# Mutating a minibinder against spore protease YyaC

The target is spore protease YyaC from Eubacteriales, possibly just one domain of it.

Target sequence: MTTRADYLFLSHFQEKFIFSKLTRAFYNEIPGSREPIFLCIGVDRSAGDCFGPLTGTLLRQMRVPNVIGTLDSPVHAKNIEEACSSLVQGSYVVAIDASLGNARDIGFLAVKRTPLYPGKAMGKNLPPVGDISVILNVNVGGIANYLFLQNASLHTVWSGADLVARSIATALYMKKKKASGMLDVL

Starting minibinder: MDEKEIIRYIKEEYLEQILQDKDFTIDEKVDMLLHIVIQASIYSGSGKTIEEWRDVLRRRLEEN

In silico complex, binder last:
């Protein structure tokens, strides 16, 4: 269950000034004291469900370290248990995934202080993953969720992934420069 | 991208939204814009060093 206290960010990916606002959300929320891991969940064969691995691929291209789940090595329902078991304890985990919802929610990007529950659709009771979650609503949900993920707009998915990757990479760069300034004083 | 193209892109896509932010300090805003330039410079031949770009971006922010 998500409460209003769990939302760190909620906006449509085409909203004006979204890059600055999303960068601020990541900059404030990702701690400087813990190394972040970006867990990007999805598959490379579905326009909607590739949001996670596409974001991961873009993050790696921007030289963000500790990215798990890319288009060439995706993390999905069949391997997510293994991927989660390999996470370094104490790491700050940012879980990135697509979602389905109401038609009015299509294109909305959320950053939430709630984890994802991997394996739930397969009847597994795995521990929740993610200190925060990044979710793009890519299509309506319903009885035919597979088809709705498959038929999601590539423009929405690509634009959202690019925005998220750029915002994360920029926030991490800013945190690194601030930390370097403190070291220069010593 | 050359220097003029990078500046035009930053001006059209990023500058207004960064200027409108009331919470980041000017140094933080310089770092935001600089990261954008660094990503563009990796894939283009602007010819400027990172510190030269820092100076360019600070001047642009301070003009507003």
């Amino acid at each position: 269950m998500t409460t209003r206290a769990d939302y760190l960010f909620l906006s449509h990916f085409q909203e004006k000034f979204i890059f600055s606002k999303l960068t601020r959300a990541f900059y404030n929320e990702i701690p400087g004291s813990r190394e972040p891991i970006f867990l990007c969940i999805g598959v490379d064969r579905s326009a909607g469900d590739c949001f996670g691995p596409l974001t991961g691929t873009l993050l790696r291209q921007m030289r963000v370290p500790n990215v798990i789940g890319t288009l060439d090595s995706p993390v999905h329902a069949k391997n997510i248990e293994e991927a989660c078991s390999s996470l370094v304890q104490g790491s700050y985990v940012v879980a990135i995934d697509a979602s389905l919802g109401n038609a009015r929610d299509i294109g909305f990007l959320a950053v939430k202080r709630t984890p994802l529950y991997p394996g739930k659709a397969m009847g597994k009771n795995l521990p929740p993953v993610g200190d925060i979650s990044v979710i793009l609503n890519v299509n309506v949900g319903g009885i035919a969720n597979y088809l709705f993920l498959q038929n999601a707009s590539l423009h929405t998915v690509w634009s959202g992934a690019d925005l998220v990757a750029r915002s994360i990479a920029t926030a991490l760069y800013m945190k690194k420069k601030k930390a370097s300034g403190m070291l220069d004083v010593l | 991208m050359d220097e003029k193209e990078i500046i035009r892109y930053i001006k059209e896509e990023y500058l207004e939204q960064i200027l409108q932010d009331k919470d980041f300090t000017i140094d933080e805003k310089v770092d935001m814009l600089l990261h954008i330039v660094i990503q563009a410079s990796i894939y283009s031949g602007s010819g400027k060093t990172i510190e030269e770009w820092r100076d360019v971006l600070r001047r642009r922010l301070e003009e507003n």

Every structure here is generated by a model, and every effect on binding is predicted from those structures rather than measured.

## Variant 1: D23G/F24L/I36V

This combination is predicted to be severely damaging. In the starting binder, loop residue D23 forms a salt bridge with the target's R24, while its neighbor F24 lies against target R24, Y27 and M174. Binder I36, in helix 2, touches target F19. All three side chains shrink, and the model can no longer place the binder reliably, so the blame cannot be divided.

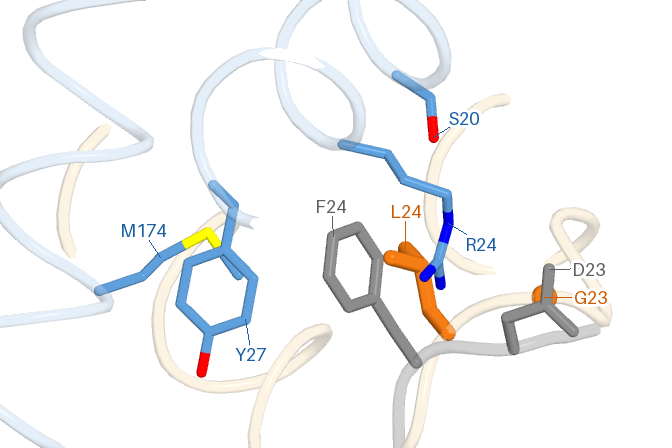
F24L and D23G overlaid on the earlier pose near target R24, Y27 and M174, with old side chains in gray, new ones in orange and target residues in blue. Each close-up shows one of several predicted models, with close polar atoms joined by dashes; the description keeps to bonds found in a majority of the models.

## Variant 2: F24L/V30I/I42K

Predicted affinity drops sharply. Binder V30 has no consistent contact to lose, and I42 only grazes target R63, where a lysine could meet repulsion. No dependable pose emerges. F24L, shared with variant 1, is a suspect but has not been isolated.

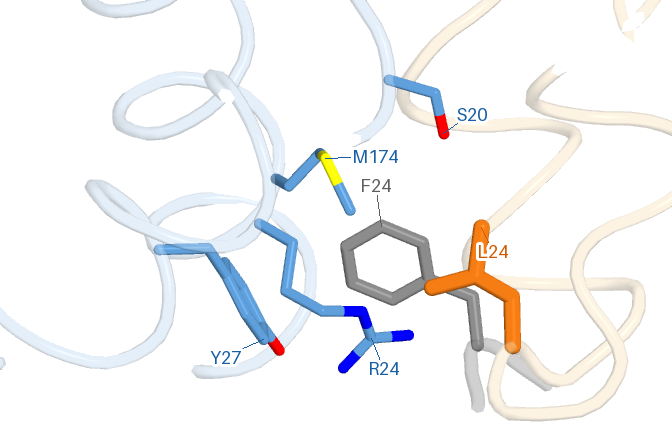
F24L superimposed on the earlier pose, beside target S20, R24, Y27 and M174.

## Variant 3: I18V/Q20A/D23G

The modelled interaction gets stronger, and this becomes the parent sequence. In binder helix 1, V18 brushes target S20 as isoleucine did, and A20 keeps the contact with target F17. G23 gives up the salt bridge to target R24, but binder D21 gains a hydrogen bond to target S20, and binder F24 now reaches target T23. Glycine's flexibility may let the loop settle closer, though no single mutation can take the credit.

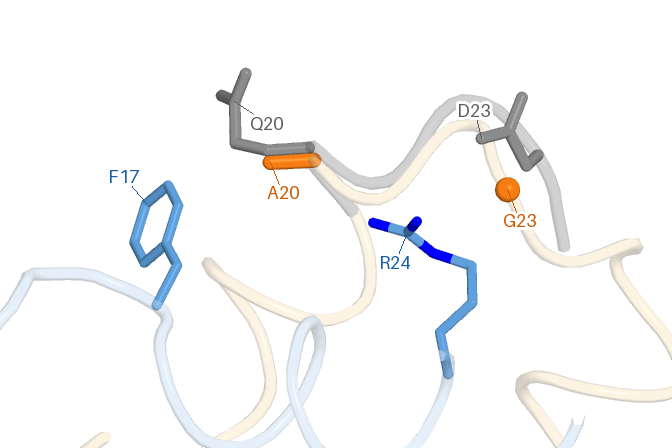
Q20A and D23G with target F17 and R24.

## Variant 4: F24L

On its own, F24L is predicted to impair binding greatly. The parent's phenylalanine spans target T23, R24, Y27 and M174, and with leucine the binder's placement becomes uncertain. In this background, the broad aromatic ring appears to supply an anchor that the smaller side chain cannot.

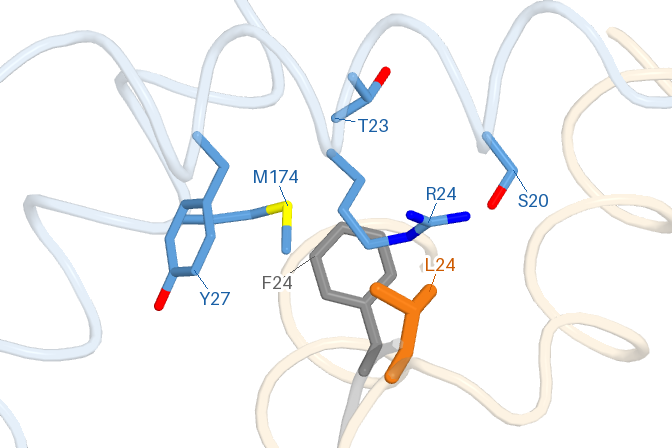
F24L laid over the parent's pose, among target S20, T23, R24, Y27 and M174.

## Variant 5: F24L/I50E/R60E

Predicted affinity increases, and all three mutations enter the parent sequence. Binder L24 retains only target R24 from the ring's contacts. In helix 3, however, E50 replaces an uninvolved isoleucine, forming a salt bridge with target K177 and a hydrogen bond with Y173. Binder D31 and L34 also gain contacts with target M174 and Y173, respectively.

Comparison with variant 4 shows that I50E/R60E together more than offset the leucine. E50 is the likelier contributor, since E60 has no lasting contact with the target. A second anchor may make the ring dispensable.

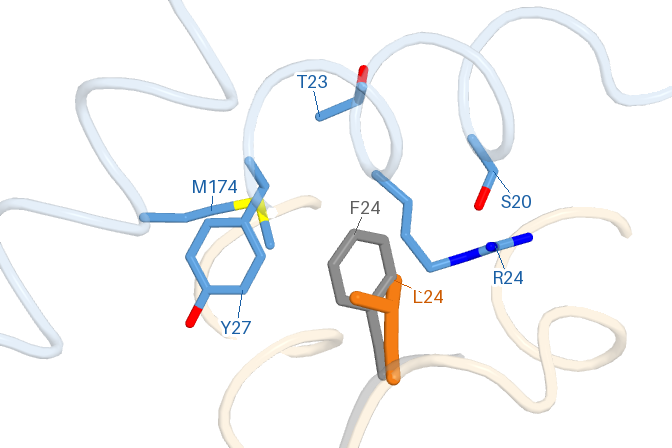
F24L with target S20, T23, R24, Y27 and M174.

## Variant 6: Y14M/E16A/G23Y

These mutations are predicted to be tolerated, with no clear gain, so the parent stays. Binder M14 still touches target F19 but lacks the tyrosine's hydrogen bond to R166, and A16 still meets target F17. In the binder loop, Y23 rests on target R24 and L24 reaches target Y27 and M174, while D21 loses its hydrogen bond to target S20. Added packing may balance the lost polar contacts.

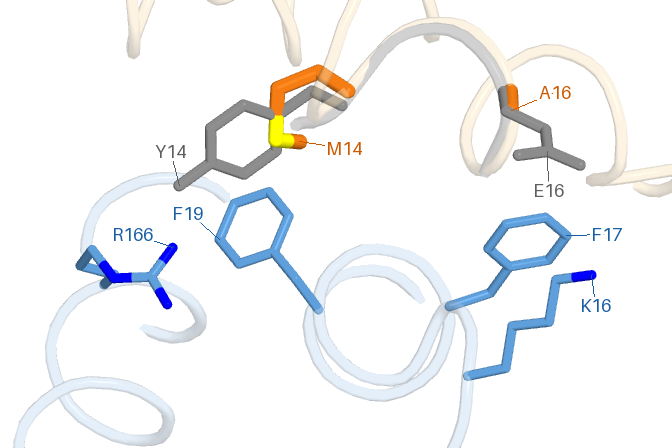
Y14M and E16A near target K16, F17, F19 and R166.

## Variant 7: Y43G

Y43G is predicted to be advantageous and is carried into the parent sequence. Neither residue at this binder loop position touches the target consistently, so contacts do not explain the gain. Glycine might ease the turn between helices 2 and 3.

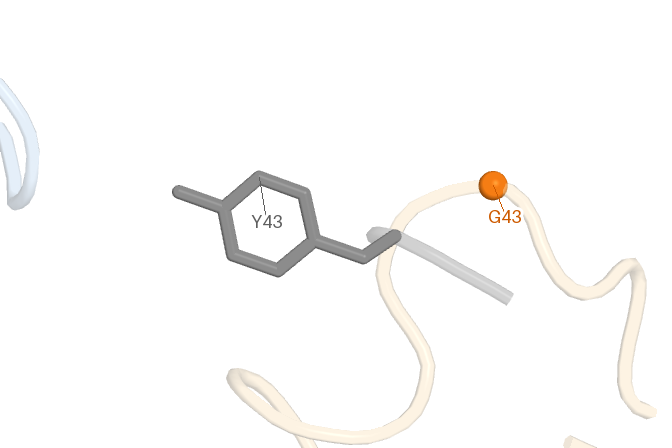
Y43G, with no target residue close enough to be drawn.

## Variant 8: L34M/Q39L/S46A

The modelled interaction gets weaker. In binder helix 2, M34 keeps leucine's contact with target Y173, and L39 packs against target M62, which glutamine only skimmed. Loop position 46 stays out of contact. Binder E16 even gains a salt bridge to target K16, and binder R54 a hydrogen bond to target Y173, so the contacts leave the decline unexplained.

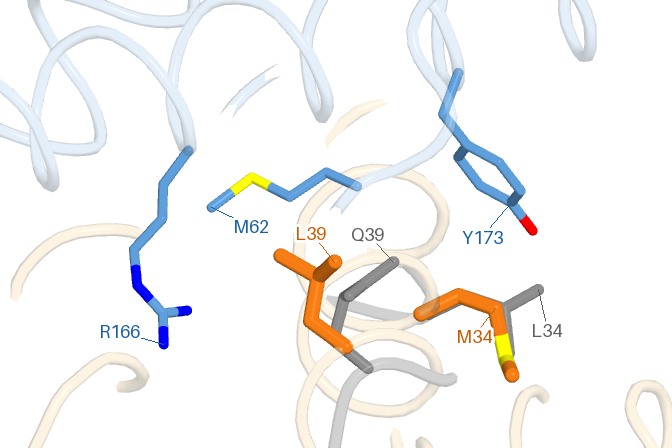
Q39L and L34M beside target M62, R166 and Y173.

## Variant 9: E12D/L34M/Q39L

Predicted affinity is essentially unchanged, and the parent is kept. Binder position 12 makes no regular contact, M34 again sits on target Y173, and L39 touches target M62 and R166. The L34M/Q39L pair is therefore not always harmful, but its extra packing brings no evident reward.

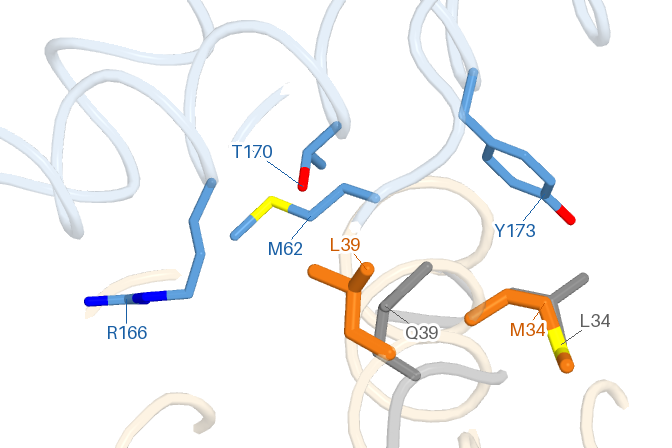
Q39L and L34M with target M62, R166, T170 and Y173.

## Variant 10: L19K/Q39L/S46A

This set is also predicted to be tolerated, without displacing the parent. Binder L39 meets target M62 once more, while K19 and A46 make no steady contact. Across variants 8 to 10, a hydrophobic side chain next to target M62 looks chemically sensible yet never comes with an improvement.

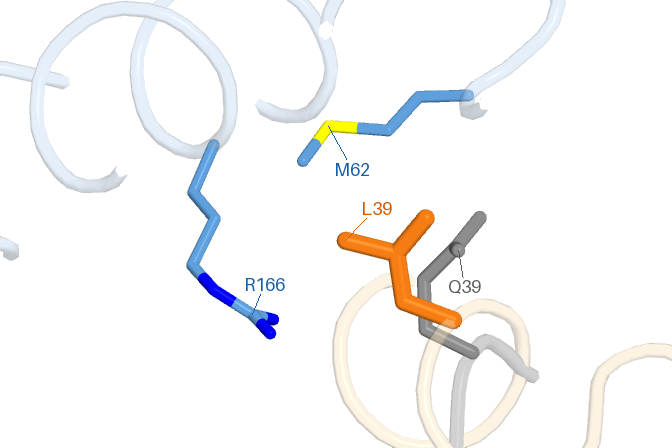
Q39L next to target M62 and R166.

## Variant 11: E16Q/E50Y/R54P

The modelled interaction gets much weaker. Binder Q16 preserves the contact with target F17, but Y50 trades the salt bridge to target K177 for packing on L186. P54 removes a positive charge near that same lysine, which might help, but proline tends to break helices. The lost salt bridge and a distorted helix 3 are both plausible causes.

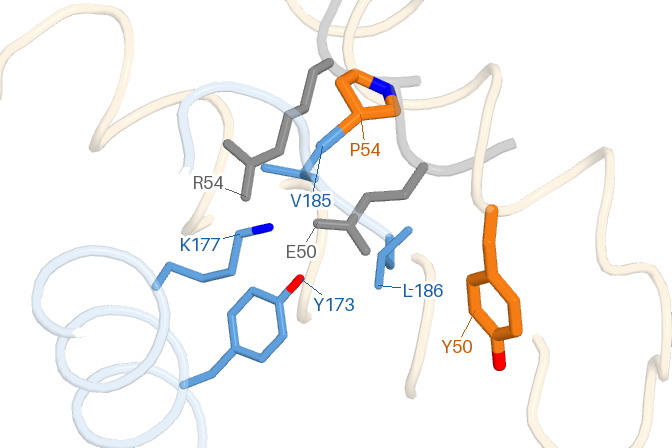
E50Y and R54P near target Y173, K177, V185 and L186.

## Variant 12: D21E/M32S/H35R

A large loss of affinity is predicted. In the parent, binder M32 nestles among target F19, S20, T23, T170 and M174. Binder H35 lies against target A169, T170 and Y173 and hydrogen-bonds to T170, while binder D21 engages target S20 and R24. The variant has no trustworthy pose. Serine probably leaves a cavity and arginine may not fit the histidine's site, but their effects cannot be separated from that of D21E.

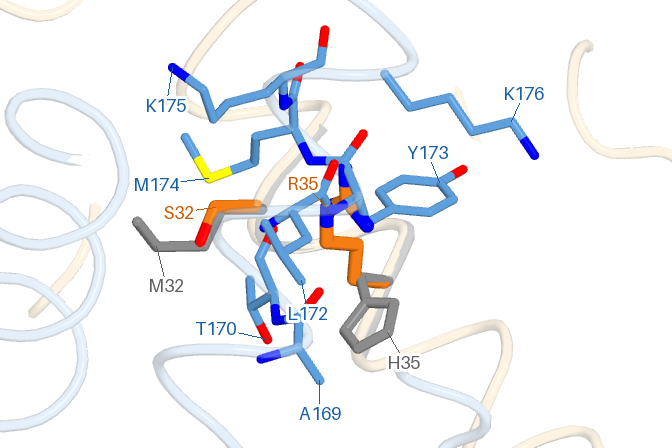
H35R and M32S overlaid on the parent's pose, with target residues including A169, T170, Y173 and M174.

## Variant 13: D31A/L34M/R59E

These changes are predicted to impair binding severely. Binder D31 sits against target M174 and K177, whereas alanine loses K177 and makes only glancing contacts. Binder E28 also loses its salt bridge to target K178. M34 stays on target Y173, and position 59 remains out of contact. Since L34M was tolerated in variant 9, removing an acid beside the target's lysines is a likely cause.

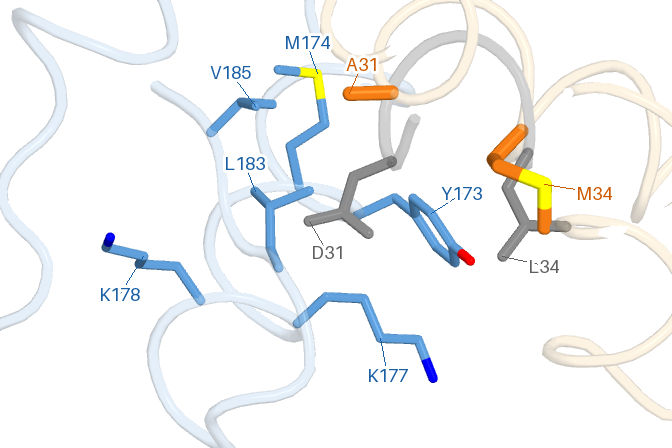
D31A and L34M among target Y173, M174, K177, K178, L183 and V185.

## Variant 14: D31S/L34I/E50A

Predicted affinity falls steeply. Binder I34 still touches target Y173, but S31 keeps only target M174, and A50 cannot form the salt bridge. Both acids facing target K177 are gone, which fits the idea that this lysine favors negatively charged partners.

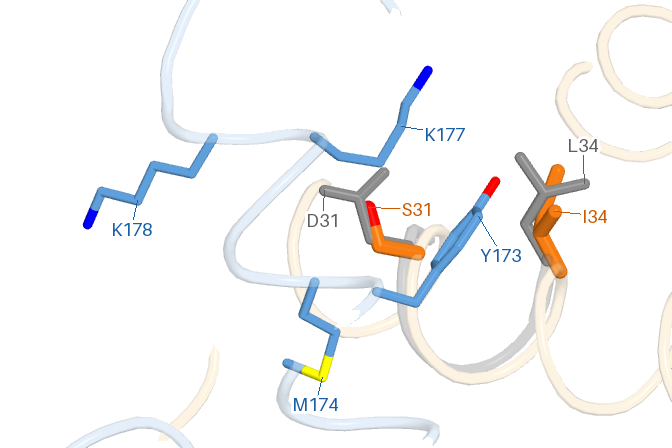
D31S and L34I with target Y173, M174, K177 and K178.

## Variant 15: I36V/E51K/R54I

The combination is predicted to be highly damaging. Binder V36 maintains contact with target F19, and neither K51 nor I54 steadily touches the target. Binder E28 gains packing on target M174 but loses its salt bridge to K178. Although R54I removes a potential repulsion with target K177, E51K reverses a charge right beside binder E50. That may matter, but the contacts give only a partial explanation.

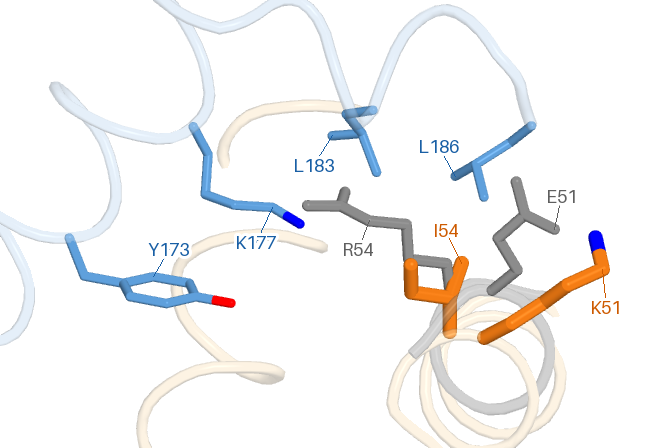
R54I and E51K near target Y173, K177, L183 and L186.

## The best design

Variant 7 is the best overall, with a confidently modelled interface and far stronger predicted binding than the start. It carries I18V/Q20A/D23G/F24L/Y43G/I50E/R60E.

Final sequence: MDEKEIIRYIKEEYLEQVLADKGLTIDEKVDMLLHIVIQASIGSGSGKTEEEWRDVLRRELEEN

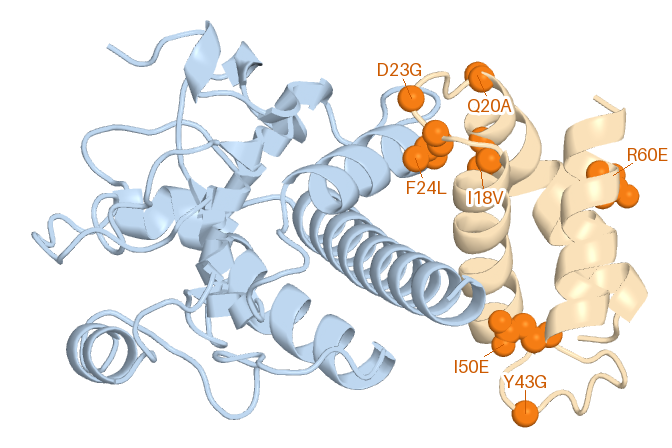
The final complex, with the target in pale blue, the binder in pale orange and side chains that differ from the start as orange spheres.

## What this target wants

The predictions favor a closely packed center on binder helix 2. M32 provides a long hydrophobic side chain between target F19 and M174, and H35 a ring that hydrogen-bonds to target T170. Binder L34 and I38 cover target Y173, and I36 meets target F19. On helix 1, Y14 and Q17 also contact target F19, with Q17 hydrogen-bonding to the target backbone, though Q17 was never varied.

Around this center, the predictions favor acids facing the target's positive charges: binder D21 at R24, E28 at K178, and D31 and E50 at K177. Binder position 24 appears to need its aromatic ring unless I50E/R60E is present. Small residues are accepted at binder positions 20 and 23, and glycine is favored over tyrosine at 43.

The modelled results argue against stripping acids from around target K177, replacing M32 and H35 with serine and arginine, or putting proline in helix 3, although each was tested only alongside other mutations. Extra packing on target M62 offers no predicted benefit, and neither variant that removes binder R54 improves on keeping it.